# Swapping residues in a minibinder for a Lokiarchaeota ferredoxin

The target, ferredoxin from Candidatus Lokiarchaeota archaeon: MQISLETEKCIGCRLCEVICSLSHENAIIPSRSRIEVVTINSSVDIPVYCYQCTDGSCAEVCPVDAINRNEKGIMTIDQDTCINCQACAKACPFGCIGINSEGKIFKCDLCGGDPECVKVCPTQALAYRHPELITYKKKSKFAEKFLEITSEVK

The starting binder, 91 residues long: MREELEELRRRARRGRGYRRIARGIDRFYRRAAYMPMSPELKAGGMELTYVYALVLLEPREPERERRRLRRRIKRDLLRAVRKLERALAAQ

Predicted complex (target, then binder):
Amino acid sequence: MQISLETEKCIGCRLCEVICSLSHENAIIPSRSRIEVVTINSSVDIPVYCYQCTDGSCAEVCPVDAINRNEKGIMTIDQDTCINCQACAKACPFGCIGINSEGKIFKCDLCGGDPECVKVCPTQALAYRHPELITYKKKSKFAEKFLEITSEVK
Amino acid sequence: MREELEELRRRARRGRGYRRIARGIDRFYRRAAYMPMSPELKAGGMELTYVYALVLLEPREPERERRRLRRRIKRDLLRAVRKLERALAAQ
Repeated sequence: MQISLETEKCIGCRLCEVICSLSHENAIIPSRSRIEVVTINSSVDIPVYCYQCTDGSCAEVCPVDAINRNEKGIMTIDQDTCINCQACAKACPFGCIGINSEGKIFKCDLCGGDPECVKVCPTQALAYRHPELITYKKKSKFAEKFLEITSEVK
Repeated sequence: MREELEELRRRARRGRGYRRIARGIDRFYRRAAYMPMSPELKAGGMELTYVYALVLLEPREPERERRRLRRRIKRDLLRAVRKLERALAAQ
């Protein structure tokens, strides 16, 4: 199971950031949210979140092997093992590993398999789906656009 | 924070002015920003955030669903505010 995004449904409300920081930090601190809404060209809002990569760069670079999949298959940071060297934050190609003001590393843990950011999303732009269904939806959207383009070029 | 919660209670009872409810929740967030929250305050804050999502959804739905959402918003907002008020009083 992974978080997926239908970009066109996002309204930029940032409630995903609020509930993520509240649930993980016991405080409303948007800078410590594991998901971040990025605004592009002052007009498009895109939530950026951990993709739970199969062979994540974060796990590969960890010198103390603190980043592993748990019994639910969720890639998490063992805070007791972590030495806060920040190598994982530098290695993540999506910038999804944060560093708090105390220098501690933090990462999305899918809320243990029940992501709050998905549950709060008012338009269901965020969903929690099997990886195979995510790929199928993308292929379907591409095929629909291809059909639209070929119809116009006639 | 009590002042913000009292305003939210008044807005819930009026049954209209839902953009004011959203702004009231934003004011609560600003007052509560960076404050460590007890488990009770955290639970109330999360419930309040779900109410905010309903307020944003309500104008996007057909009228039949909007009436249902408005009743749910009122009920859930009052419940969240009571929970937060009780949590603050216990401190």

The site on the target is largely hydrophobic. Helices contribute Leu15, Val18, Ile19, Leu22, Ser23, Glu116, Lys119 and Val120, while loops add Ile11, Cys13, Asn26 to Ile29, Pro122 and Thr123. All structures and binding effects here are computed, not measured.

Each candidate makes one or more swaps in the binder and is compared with the running best, initially the starting design.

## The helical contacts

What happens with Ala53→Tyr, in the binder's third helix?

Prediction: The candidate binds far more weakly and is set aside. Ala53 sits against the target's Val120 and Pro122, whereas the tyrosine version cannot be placed reliably on the target. The space probably suits a methyl group and leaves no room for a ring.

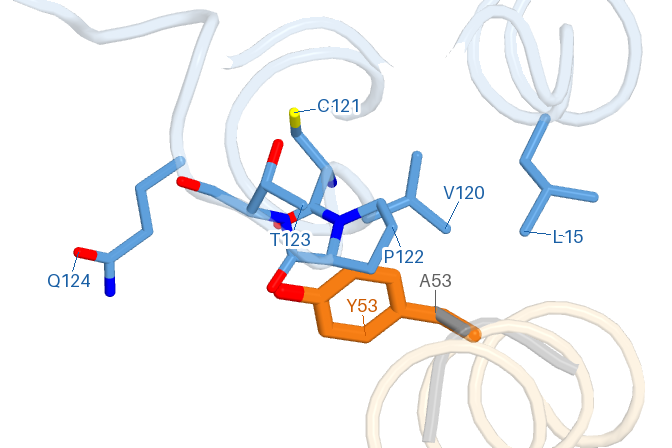
Ala53→Tyr laid onto the earlier pose near target Val120 and Pro122, with the old side chain gray, the new one orange and target residues blue. Here and below, any dashes link polar atoms that lie close in one sampled model; a bond that most other predictions lack is treated as absent in the text.

How does Tyr29→His, in the second helix, fare?

Prediction: Binding strengthens, and this becomes the running best. Both rings rest on the target's Val18 and Ile28, but the binder's Met37 now also reaches target Leu22, and its Leu57 meets target Pro122. The smaller ring may let the binder settle closer.

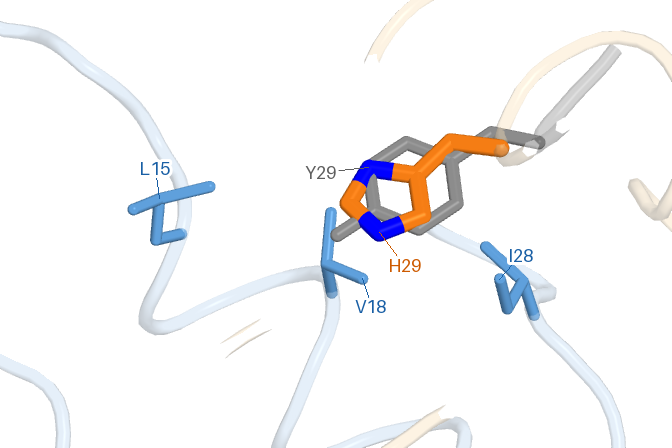
Tyr29→His beside target Leu15, Val18 and Ile28.

## The loop and the third helix

What does Tyr34→Glu do in the loop between the second and third helices?

Prediction: It is very harmful. Tyr34 makes a backbone-to-backbone hydrogen bond with the target's Ile28 and lies against its Ile29; with glutamate, no dependable pose emerges. A charged side chain is probably a poor partner for that isoleucine.

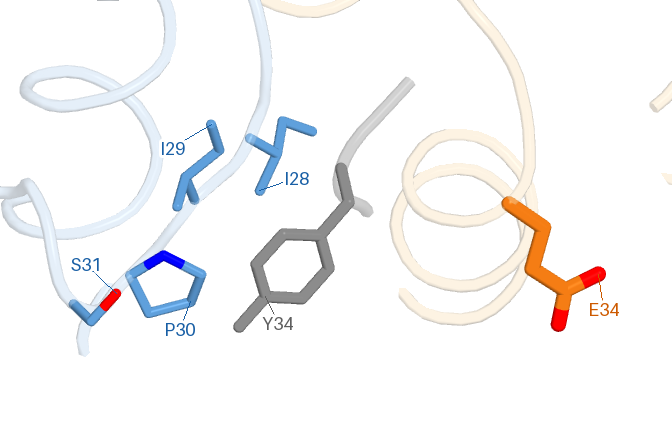
Tyr34→Glu laid onto the earlier pose, by target Ile28 and Ile29.

And Tyr34→Val?

Prediction: This too weakens binding greatly, and the pose is again uncertain. Hydrophobicity alone seems insufficient. Short, branched valine may fail to cover the target's Ile29 or to hold the loop in shape for its backbone bond.

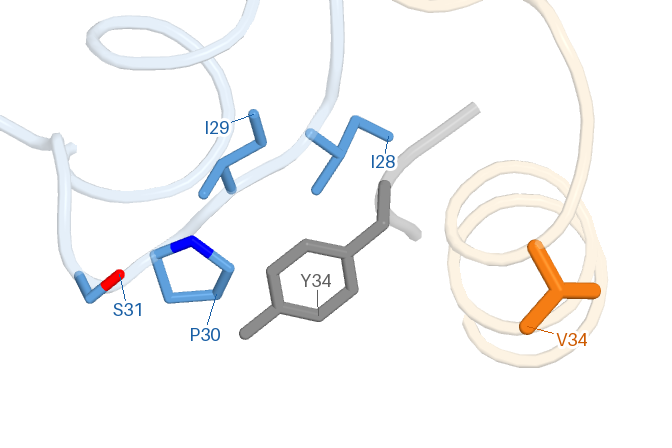
Tyr34→Val laid onto the earlier pose, by target Ile28 and Ile29.

What follows from Tyr52→His, in the third helix?

Prediction: The swap is harmless but brings no clear gain, so the running best keeps tyrosine. Histidine leans on the target's Leu15 as tyrosine does, suggesting that either flat ring can serve.

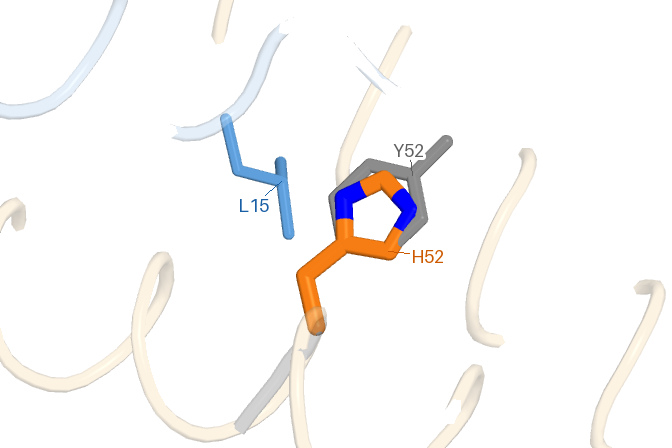
Tyr52→His next to target Leu15.

How does the loop respond to Tyr34→Glu + Met35→Ile?

Prediction: The candidate is far inferior by the score. Position 34 loses its hydrogen bond to target Ile28 and its contact with Ile29, while position 35 loses a faint touch on target Asn26 and Ala27. Glutamate is already damaging alone, and isoleucine does not rescue it.

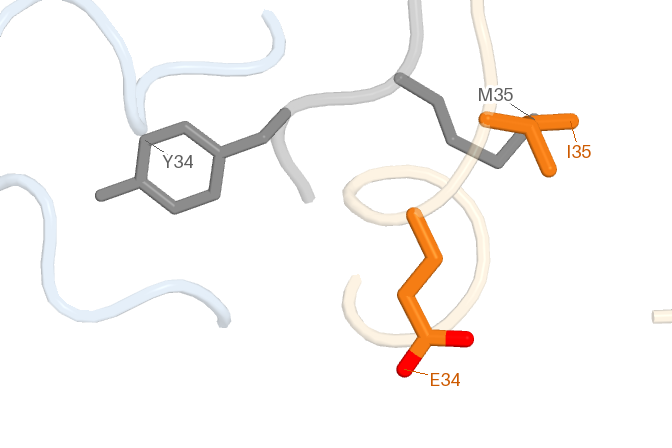
Tyr34→Glu + Met35→Ile, with the old binder laid onto the new pose and no target residue near enough to draw.

What about Pro36→Gln + Thr49→Ala, in the loop and third helix respectively?

Prediction: Binding is much weaker. Pro36 only grazes target Asn26 and Ala27, whereas Gln36 hydrogen-bonds to the backbone of target Glu25. However, Thr49 nestles against target Leu15, Val18 and Ile19, a patch that alanine hardly reaches. Elsewhere, the binder's Tyr50 gains target Ile19 and its Leu57 loses target Pro122. Poorer filling or a looser loop could be responsible; the swaps are not tested separately.

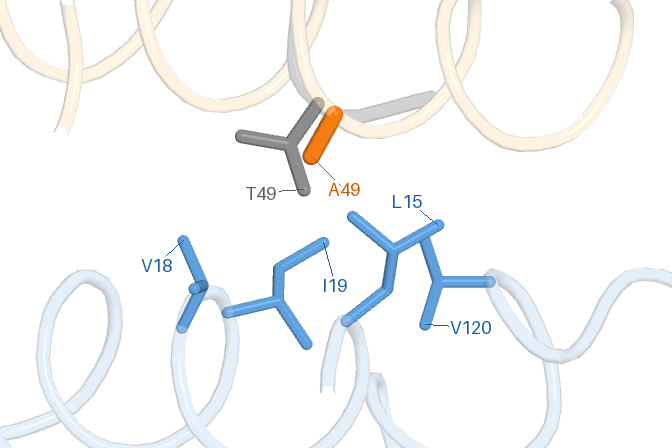
Thr49→Ala among target Leu15, Val18, Ile19 and Val120.

What is the effect of Ala33→Gly, in the loop?

Prediction: The swap is strongly harmful. Either residue merely brushes the target's Ile28, but contacts shift elsewhere. The binder's Lys42 stops packing against target Leu22 and Asn26, and its Thr49 leaves target Leu15, although its Met37 gains target Asn26. Glycine's flexibility may unsettle a loop that positions these residues.

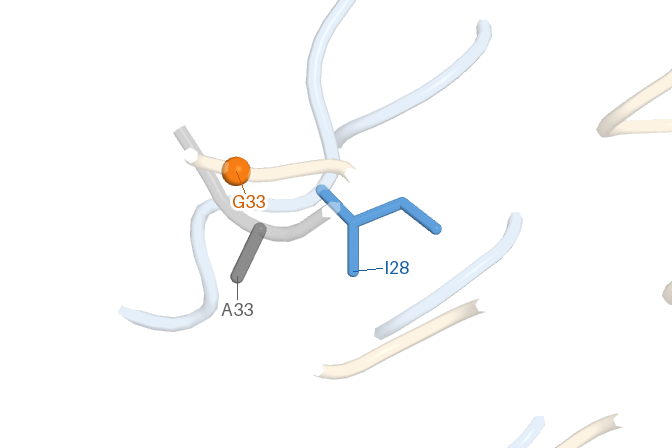
Ala33→Gly near target Ile28.

How does the third helix take Thr49→Gln + Leu57→Phe?

Prediction: The pair weakens binding sharply. Thr49's fit against target Leu15, Val18 and Ile19 and Leu57's against target Pro122 give way to a complex with no trustworthy pose. Long, polar glutamine may suit that hydrophobic patch poorly, but phenylalanine also adds bulk, so the cause is unresolved.

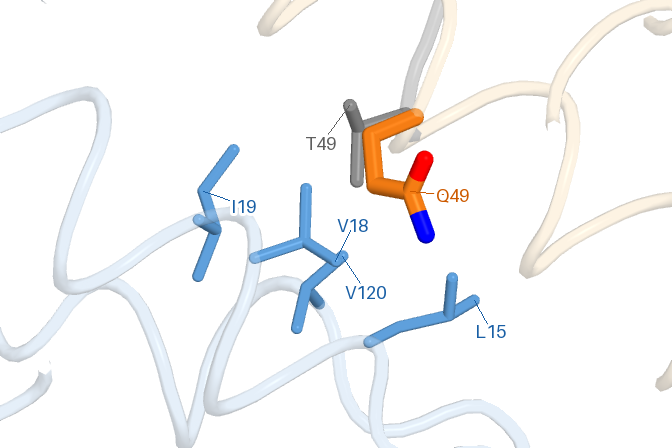
Thr49→Gln laid onto the earlier pose, among target Leu15, Val18, Ile19 and Val120.

## Around the target's Leu22 and Asn26

Where does Tyr34→Phe + Lys42→Arg lead?

Prediction: The candidate binds much more weakly. Phe34 keeps the backbone bond to target Ile28 and the contact with Ile29. In the third helix, Arg42 lies along target Leu22, Ser23 and Asn26 and hydrogen-bonds to the Ser23 backbone and to Asn26, just as lysine does. The contacts do not explain the loss, and neither swap can be singled out.

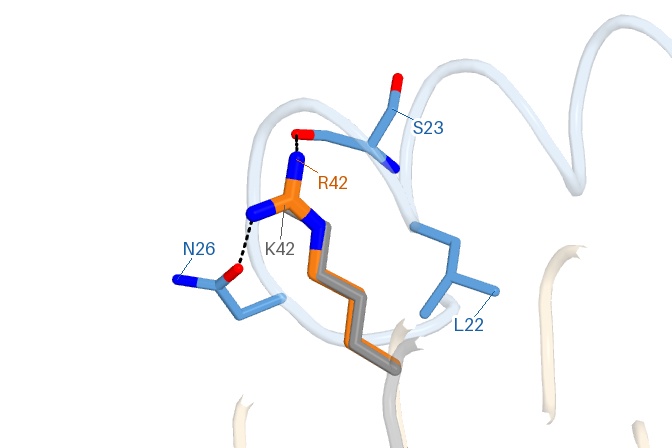
Lys42→Arg against target Leu22, Ser23 and Asn26.

What does Lys42→Ala do on its own?

Prediction: It weakens binding greatly. Both hydrogen bonds vanish, leaving only a glancing contact with the target's Leu22. Lysine appears to do two jobs, its carbon chain covering the leucine while its amino group bonds to polar atoms beyond.

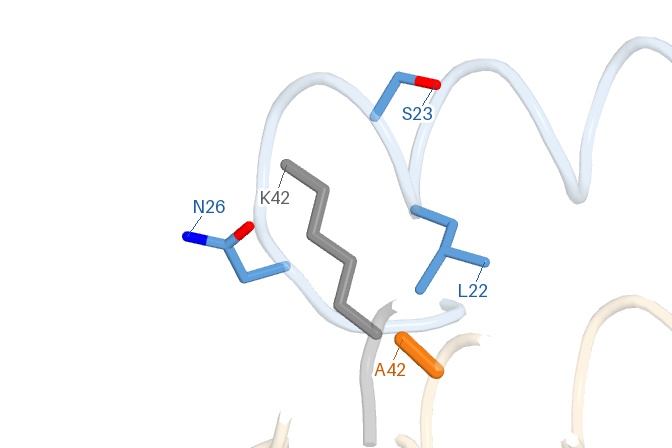
Lys42→Ala facing target Leu22, Ser23 and Asn26.

What comes of Met37→Phe + Leu57→Phe?

Prediction: This candidate is inferior by the score. In the loop, Phe37 keeps methionine's contacts with target Leu22 and Ile28 and its backbone bond to Asn26, and adds packing against Asn26. Phe57 still meets target Pro122. The binder's Lys42 stops packing against that same asparagine, so the ring at 37 may crowd it, though either swap could carry the cost.

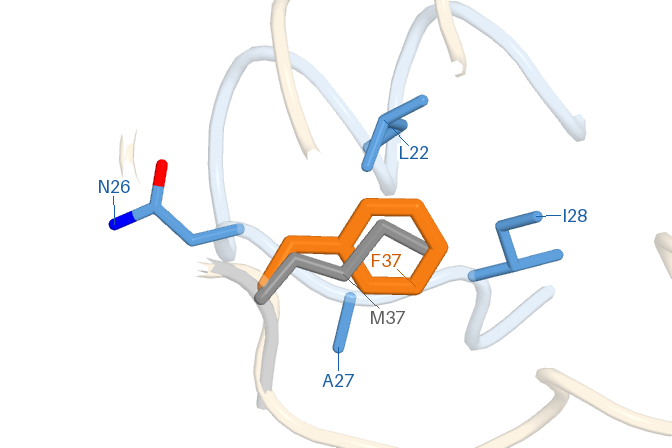
Met37→Phe beside target Leu22, Asn26, Ala27 and Ile28.

## The target's Leu15 and Ile28

How does Tyr52→Arg compare with the running best?

Prediction: Binding is far weaker. Tyrosine's contact with the target's Leu15 is replaced by an uncertain pose. Since histidine is tolerated here, the trouble is probably arginine's charge or flexibility next to a hydrophobic residue.

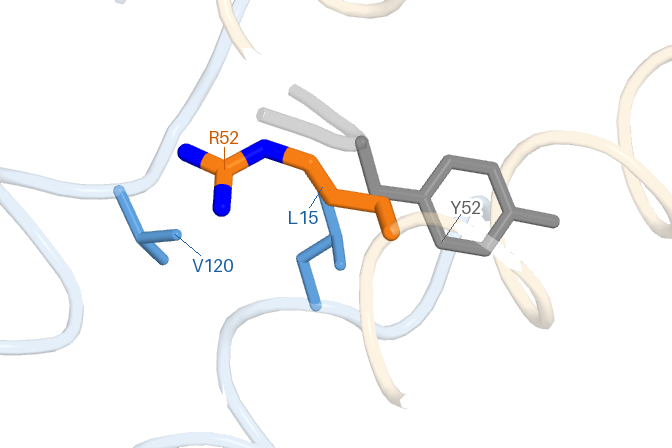
Tyr52→Arg laid onto the earlier pose, near target Leu15 and Val120.

What does Leu8→Ile + Tyr52→His bring?

Prediction: The candidate binds more tightly and becomes the running best, carrying both swaps forward with His29. Position 8, in the first helix, has no lasting contact with the target before or after. His52 keeps target Leu15, while the binder's Leu56 loses target Ile11 and Pro122, so the contacts do not account for the gain. As Tyr52→His alone is neutral, Ile8 probably contributes, alone or through the combination, perhaps by adjusting the binder's own packing.

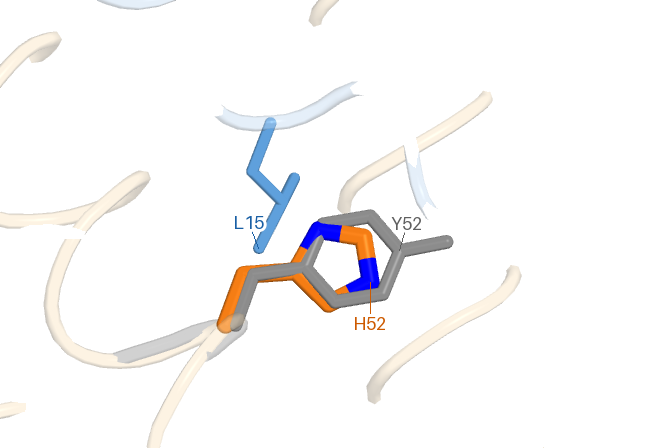
Tyr52→His beside target Leu15.

On this background, what does His29→Tyr + Tyr34→Glu do?

Prediction: The pair is harmful. Tyr29 touches target Val18 and Ile28 as histidine does, but Glu34 gives up the backbone bond to target Ile28 and the contact with Ile29. Both may contribute, since each residue is disfavored in an earlier single-swap comparison.

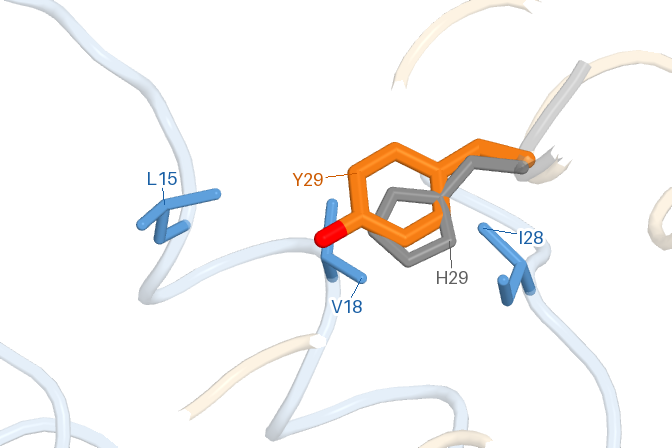
His29→Tyr by target Leu15, Val18 and Ile28.

And Tyr34→Glu + Met35→Ile, now with Ile8 and His52 present?

Prediction: The candidate again binds far more weakly. Glu34 lets go of target Ile28 and Ile29, and Ile35 skims only target Ala27, where methionine also skims Asn26. Changes elsewhere apparently cannot make up for losing this loop contact.

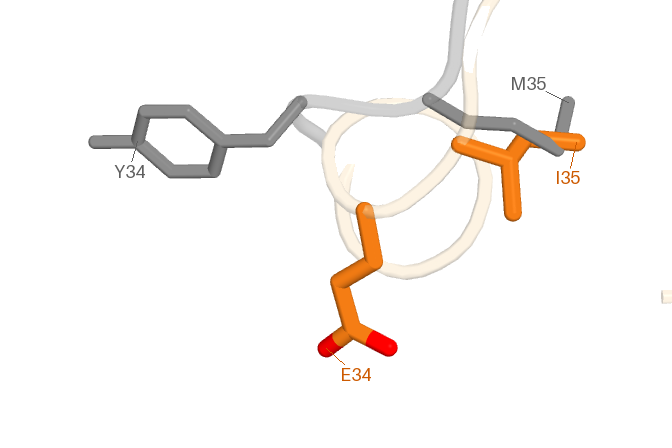
Tyr34→Glu + Met35→Ile, with the old binder laid onto the new pose and no target residue within drawing range.

## What this ferredoxin wants from a binder

The best design overall carries Leu8→Ile + Tyr29→His + Tyr52→His. It is predicted to bind far more tightly than the starting design, with a confidently modelled interface.

Its sequence: MREELEEIRRRARRGRGYRRIARGIDRFHRRAAYMPMSPELKAGGMELTYVHALVLLEPREPERERRRLRRRIKRDLLRAVRKLERALAAQ

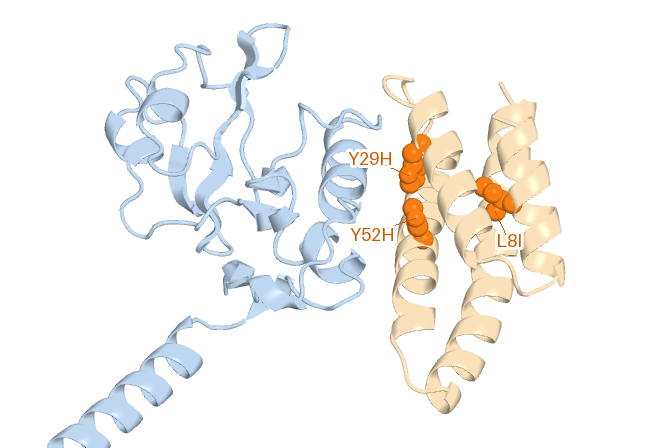
The whole final complex, with the target pale blue, the binder pale orange and side chains that differ from the start as orange spheres.

The predictions favor a third helix that fits closely over the target's hydrophobic patch. It places small Ala53 against target Val120 and Pro122, compact Thr49 against target Leu15, Val18 and Ile19, and a histidine or tyrosine ring at 52 on target Leu15. Lys42 supplies both reach and hydrogen bonds at target Leu22, Ser23 and Asn26. The binder's Met46, Leu56, Leu57 and Arg60 extend the packing, and its Tyr50 hydrogen-bonds to target Glu116, though none of these is tested alone.

Beside that helix, the predictions favor histidine at 29 and a loop that keeps Ala33, Tyr34 and Met37, the last two pairing their backbones with target Ile28 and Asn26 respectively. Away from the interface, Ile8 is favored in combination with His52.

They argue against glycine at 33, glutamate or valine at 34, alanine at 42, arginine at 52 and tyrosine at 53. Arginine at 42, alanine or glutamine at 49, glutamine at 36, isoleucine at 35 and phenylalanine at 34, 37 or 57 appear only in losing pairs, so their individual effects remain uncertain.